# Substitutions in a nanobody designed against RidA

The target is the enamine deaminase RidA from Alphaproteobacteria. The site is a largely helical patch of its surface together with a neighbouring strand.

Target sequence: MGFEVIEVPDLPAPGQFTHVVKKGKMIFISGQTANPEAEAGNLEPGPHAERVFGYLKSAVEAAGGDMTDIVKINIFLTDLSQFPSILEWRPKFFKEPYPAATCVVVDSMVRRELIMEIEAIAMLD

Starting nanobody: QVQLQESGGGLVQAGGSLRLSCAASGRTDNIVLDGWFRKAPGKEREFVAAILKDPGTTYYADSVKGRFAFSRDNAKNTVYLQMNSLKPEDTAVYYCVAFERPSKSITLSDAGQYWGQGTQVTVSS

Structure prediction before any mutation:
């Protein structure tokens, strides 16, 4: 018994991983980053947060859900100064009650222009 | 162990200005950032602005950029929100919040949030 790979055209081509897998009612979304902003040299946290939450939305919708089906997010930042962007942008994509969440500051992503990364788990009804 | 008291709200005409204050008392050494949120009738509570304790970096929601200025007076344990060019859409109860990093936790999601009681800002047209 395997899992289903969900294609998400809006997201960049993946490397040695899958953006979205679905098994039964569970949807697992790989960590998303703001690749366009990073490639442009834009390190402003607001645009990064908007992009990343937007990619999560595209991912869950491609799998047949919506943002209300996301039950857990894990937020990785590279600096505390980025956290206010999460305070601004999370409520623009989610409604109360918010998903379970972890937010941590880490040393780096795989590239230093990637200042945040968010992964998610959704569950369909 | 942190108490926050807002002041400076009131009634003002569109285009006017107000300065909100948030005085902190109690054990403030572990506070890592301060913020302002607002709640208008019929709307979700929304992020307005944040300021880091060190190095004092500020972050503003797009809706208030260029009109609001956040600052800190460390000697008085007080933060200020200067609100200029006020619009009727700015009418809300404004809450200050302080975020504490607990010594045993690296997560910022839900730990150590302290909220003031709120101060009403009413902007008439």

All structures and effects on binding here come from a predictive model, and none is measured. Numbering runs sequentially along each chain, without an antibody scheme. Each variant makes one substitution in the baseline, meaning the best binder up to that point.

## Threonine 107 to valine

The threonine 107 to valine form is predicted to grip the target about as tightly as the start. This CDR3 position gives up a hydrogen bond to the backbone of target Cys103 and gains contact with target Val104, plausibly an even trade. The baseline stays.

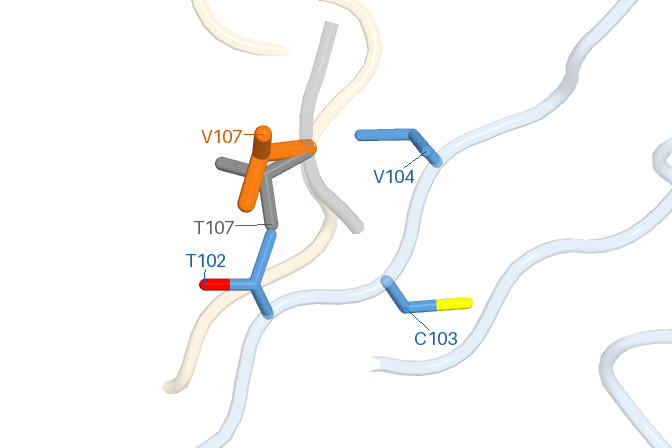
Threonine 107 to valine near target Thr102, Cys103 and Val104, with the old side chain gray, the new one orange and the target blue. Only one of the repeated predictions is pictured each time, with dashes for its possible hydrogen bonds; the description keeps to bonds found in a majority of the models.

## Serine 109 to threonine

Serine 109 to threonine, also in CDR3, is predicted to be binding-neutral and is not kept. Serine hydrogen-bonds to the backbone of target Ala101, whereas threonine only grazes the strand, so that bond seems dispensable.

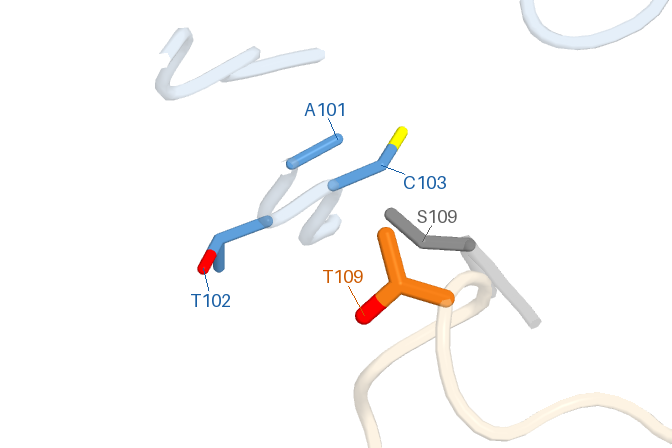
Serine 109 to threonine beside target Ala101, Thr102 and Cys103.

## Leucine 33 to valine

Next is leucine 33 to valine, in CDR1. Predicted binding is essentially unaffected. The shorter side chain meets target Leu80 instead of Pro84, keeping a hydrophobic partner, although some contacts elsewhere lapse. Leucine stays.

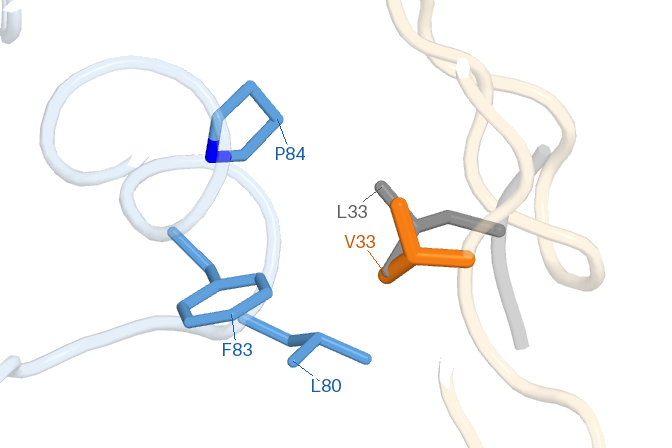
Leucine 33 to valine with target Leu80, Phe83 and Pro84.

## Threonine 107 to aspartate

Predicted affinity after threonine 107 to aspartate stands above the baseline, and this variant replaces it. Aspartate keeps the hydrogen bond to the target's Cys103 backbone and adds contact with Thr102, which may seat CDR3 better against the strand. Binder Leu33 also reaches target Phe83, and binder Leu108 rests against Cys103, but both contacts appeared without benefit in the Thr109 variant.

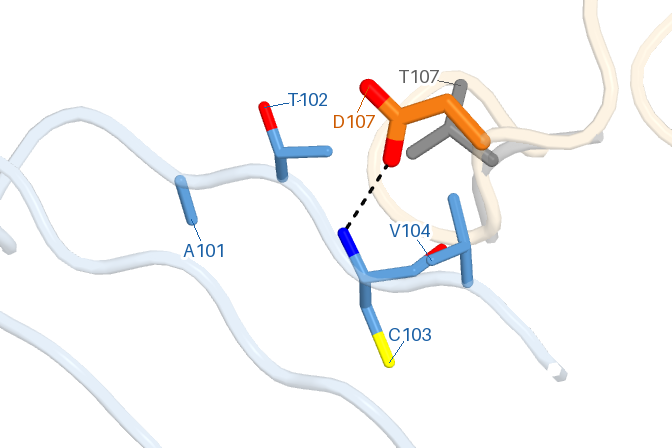
Threonine 107 to aspartate along target Ala101 to Val104.

## Tyrosine 59 to histidine

According to the model, tyrosine 59 to histidine greatly decreases binding. This CDR2 tyrosine lies against target Gly46, Pro84, Ser85 and Glu88, and hydrogen-bonds to Glu88. Histidine keeps the bond but loses the packing against Gly46 and Glu88, suggesting that the bond alone is insufficient. Tyrosine stays.

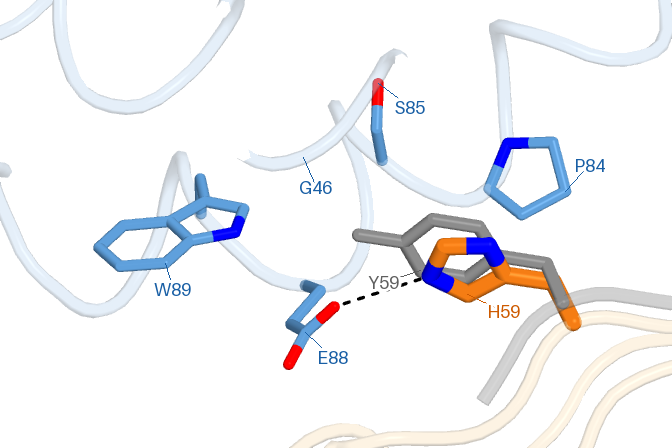
Tyrosine 59 to histidine among target Gly46, Pro84, Ser85, Glu88 and Trp89.

## Leucine 52 to isoleucine

The leucine 52 to isoleucine form should, by the model, hold the target about as tightly as the baseline. Both isomers contact target Leu80 and Ser81 from CDR2, so moving the branch point seems to matter little. Leucine remains.

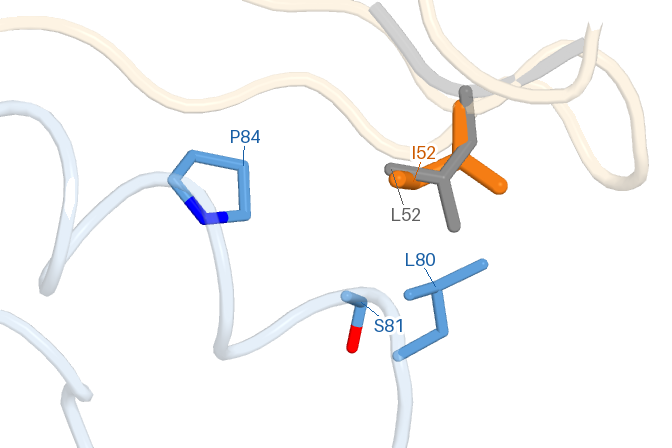
Leucine 52 to isoleucine near target Leu80, Ser81 and Pro84.

## Leucine 52 to tyrosine

Leucine 52 to tyrosine is a large predicted loss for binding and is dropped. Tyrosine still meets target Leu80 and Ser81, but binder Ala61, Phe99 and Leu108 lose their packing against target Glu88, Phe83 and Cys103, respectively. The bulky ring may push the binder out of position.

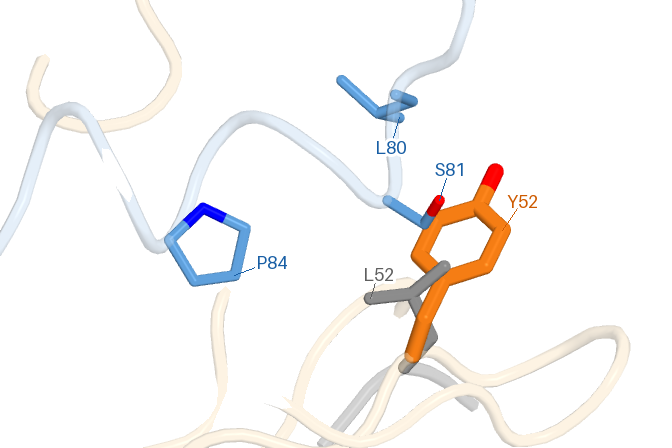
Leucine 52 to tyrosine near target Leu80, Ser81 and Pro84.

## Aspartate 107 to asparagine

Now consider aspartate 107 to asparagine. Modelled binding hardly changes. The amide preserves both the contact with target Thr102 and the bond to the Cys103 backbone, so aspartate's advantage probably comes from shape and polarity more than charge. Aspartate stays.

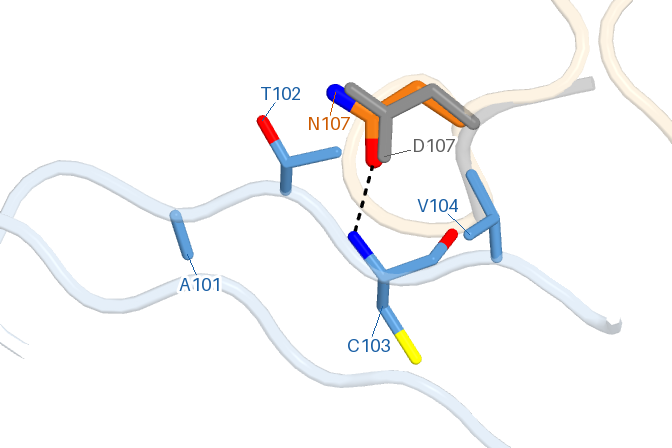
Aspartate 107 to asparagine along target Ala101 to Val104.

## Threonine 57 to serine

Computed affinity after threonine 57 to serine is about level with the baseline, which stays. Without the methyl group, this CDR2 residue loses its contact with target Ser81, apparently a minor one.

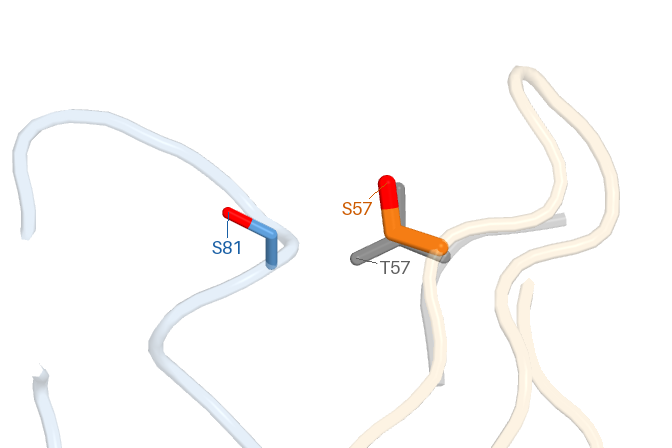
Threonine 57 to serine beside target Ser81.

## Tyrosine 59 to methionine

In the model, tyrosine 59 to methionine sharply decreases binding and is discarded. Methionine has neither the flat ring nor the hydroxyl that tyrosine offers target Pro84 and Glu88. The binder cannot be placed reliably, so new contacts cannot be read.

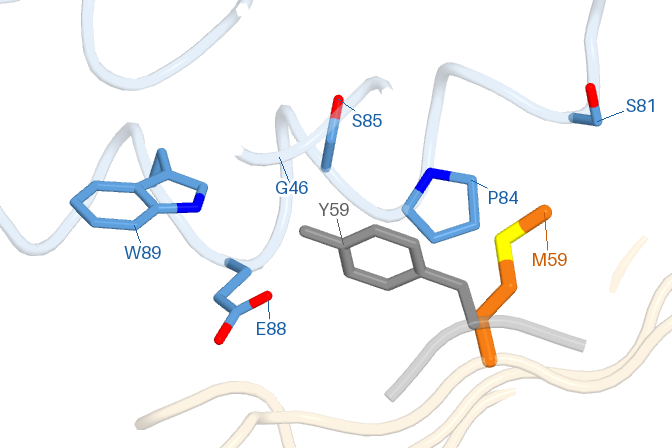
Tyrosine 59 to methionine with target Gly46, Ser81, Pro84, Ser85, Glu88 and Trp89.

## Leucine 33 to threonine

The leucine 33 to threonine form is predicted to grip far less tightly and is not kept. Leucine rests against target Phe83, while threonine only brushes Phe83 and Leu87. Similarly sized valine was tolerated, though on an earlier baseline, so the likely problem is a hydroxyl in hydrophobic surroundings.

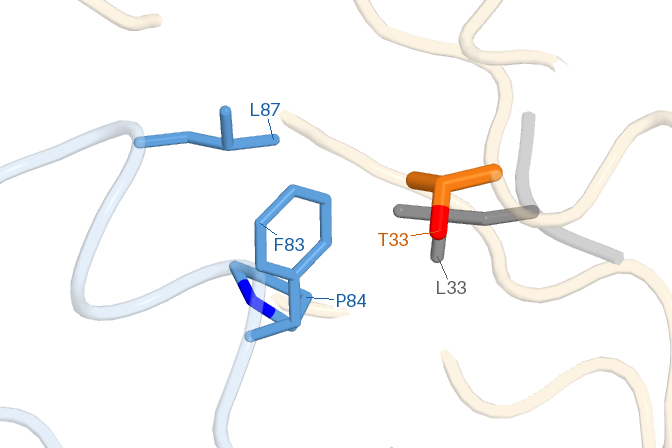
Leucine 33 to threonine facing target Phe83, Pro84 and Leu87.

## Tyrosine 59 to tryptophan

Tyrosine 59 to tryptophan is a heavy loss for computed binding, so tyrosine remains. Tryptophan keeps the hydrogen bond to target Glu88 and even reaches Pro45, but no longer packs against Glu88. Binder Phe47, Thr57 and Ala61 also lose contacts with that helix, suggesting that the larger ring fits poorly.

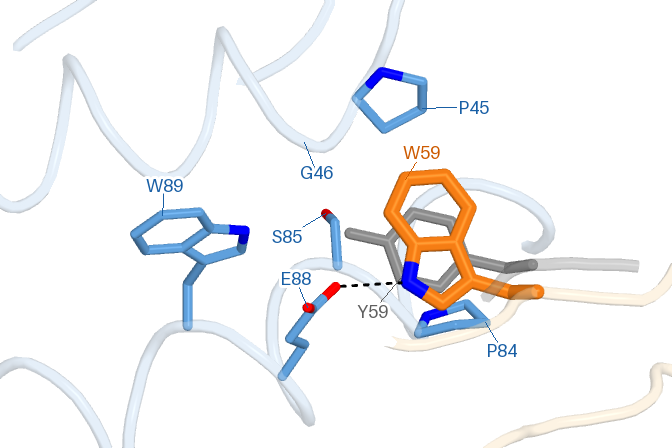
Tyrosine 59 to tryptophan among target Pro45, Gly46, Pro84, Ser85, Glu88 and Trp89.

## Tyrosine 59 to proline

Here the substitution is tyrosine 59 to proline. Predicted binding is greatly diminished, and the model finds no dependable arrangement of the complex. Proline cannot reproduce tyrosine's packing or its bond to target Glu88, and may also distort the binder's backbone. It is dropped.

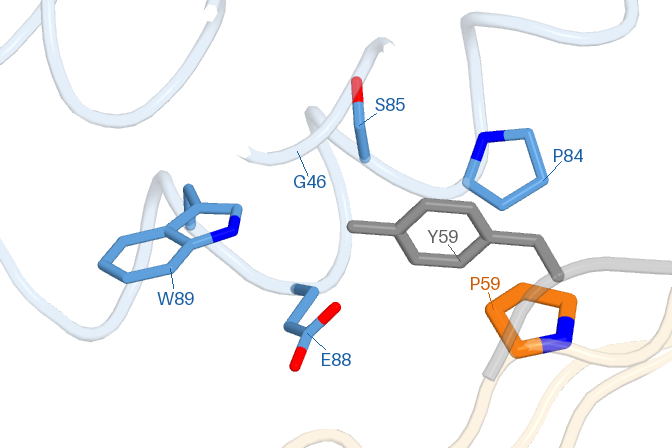
Tyrosine 59 to proline with target Gly46, Pro84, Ser85, Glu88 and Trp89.

## Isoleucine 106 to leucine

Expected affinity after isoleucine 106 to leucine stands about level with the baseline. Isoleucine leans on target Val104 from CDR3, while leucine only skims Cys103 and Val104, so this contact looks peripheral. Isoleucine stays.

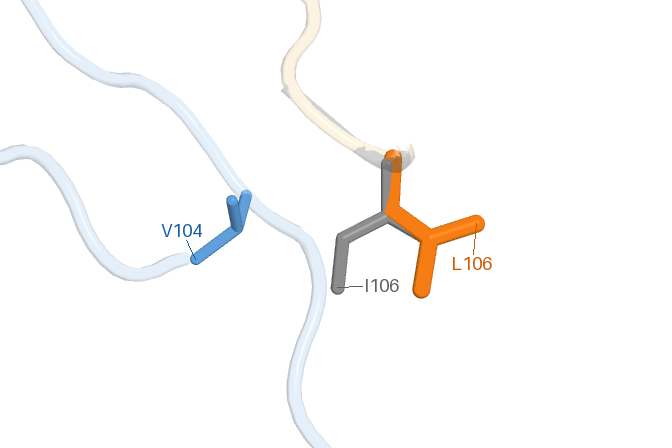
Isoleucine 106 to leucine beside target Val104.

## Leucine 52 to threonine

According to the model, leucine 52 to threonine increases binding, and it joins Asp107 in the new baseline. Threonine keeps the contact with target Ser81 and gives up Leu80, so the contacts alone do not explain the gain. A small polar group may suit Ser81 and ease crowding, consistent with the poor result for tyrosine here.

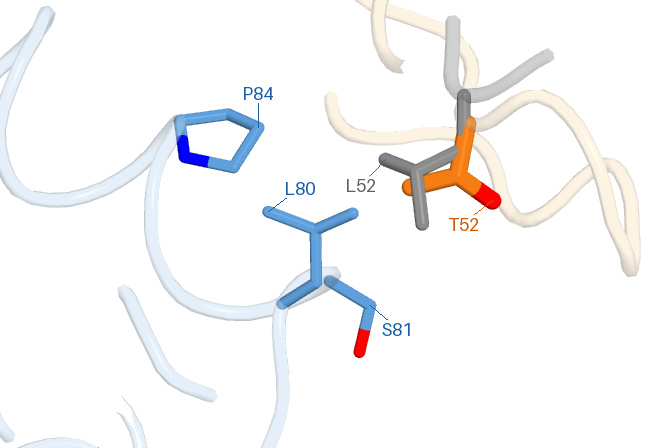
Leucine 52 to threonine near target Leu80, Ser81 and Pro84.

## Phenylalanine 99 to valine

The phenylalanine 99 to valine form is predicted to hold the target much more weakly and is discarded. The CDR3 ring covers target Phe83 and Leu87. Valine is hydrophobic too but seems too short to reach them, and binder Leu33 also loses Phe83.

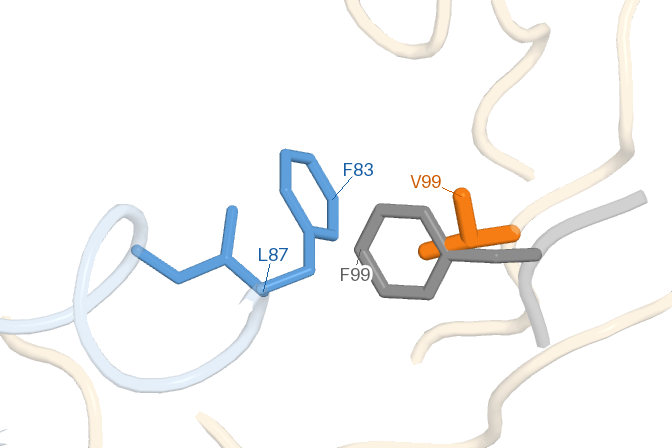
Phenylalanine 99 to valine facing target Phe83 and Leu87.

## Isoleucine 106 to lysine

Isoleucine 106 to lysine is computed to be binding-neutral and is not adopted. Contact with target Val104 fades to a light touch, as with leucine. Tolerance of a charge suggests that this position is fairly exposed.

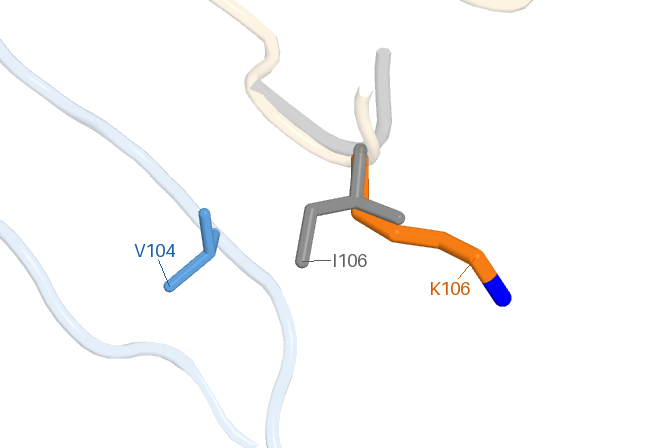
Isoleucine 106 to lysine beside target Val104.

## Glutamine 113 to glutamate

Consider glutamine 113 to glutamate, in CDR3. Predicted binding is about the same, and the baseline stays. Neither side chain makes lasting contact with the target. Elsewhere, binder Ser109 gains packing against target Ala101 and binder Phe99 loses Phe83, hinting that Leu87 may be the ring's more important partner.

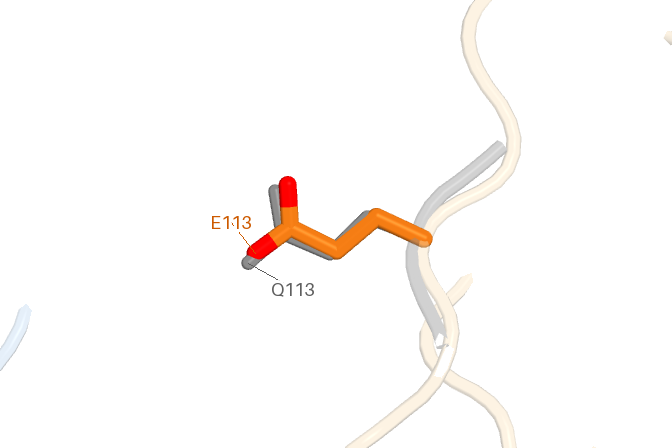
Close-up of glutamine 113 to glutamate, with no target residue near enough to show.

## The resulting design and what this target wants

The best design carries threonine 107 to aspartate and leucine 52 to threonine. It is predicted to bind far better than the start, with moderate confidence in the modelled interface.

Final nanobody: QVQLQESGGGLVQAGGSLRLSCAASGRTDNIVLDGWFRKAPGKEREFVAAITKDPGTTYYADSVKGRFAFSRDNAKNTVYLQMNSLKPEDTAVYYCVAFERPSKSIDLSDAGQYWGQGTQVTVSS

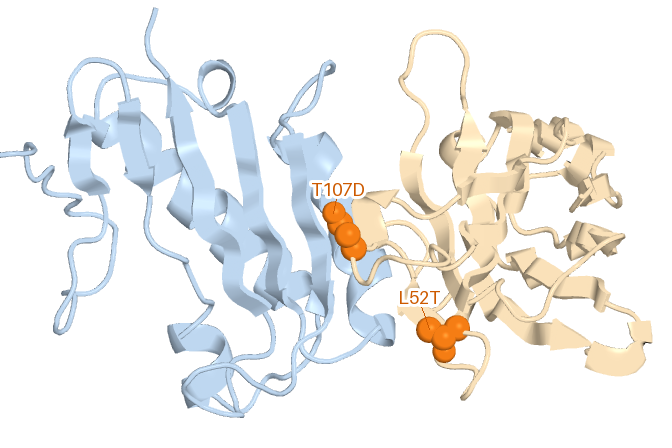
The final complex, with the target pale blue, the binder pale orange and the substituted side chains as orange spheres.

The predictions favor nonpolar cover over the target's Phe83, Pro84 and Leu87: a large side chain such as phenylalanine at binder position 99, and an aliphatic one at 33. At binder position 59 they favor tyrosine, which lies across the helix while bonding to target Glu88. Binder position 52 does best with a small threonine beside target Ser81, and 107 with aspartate or asparagine, touching target Thr102 and bonding to the Cys103 backbone.

Binder Phe37, Phe47 and Leu108 add hydrophobic contacts, and binder Lys65 forms a salt bridge with target Glu44, but their importance is untested. Binder positions 57, 106, 109 and 113 tolerate the substitutions tried without predicted gain. The changes to avoid, on these predictions, are replacing Tyr59, shrinking Phe99, making position 33 polar and putting a bulky ring at 52.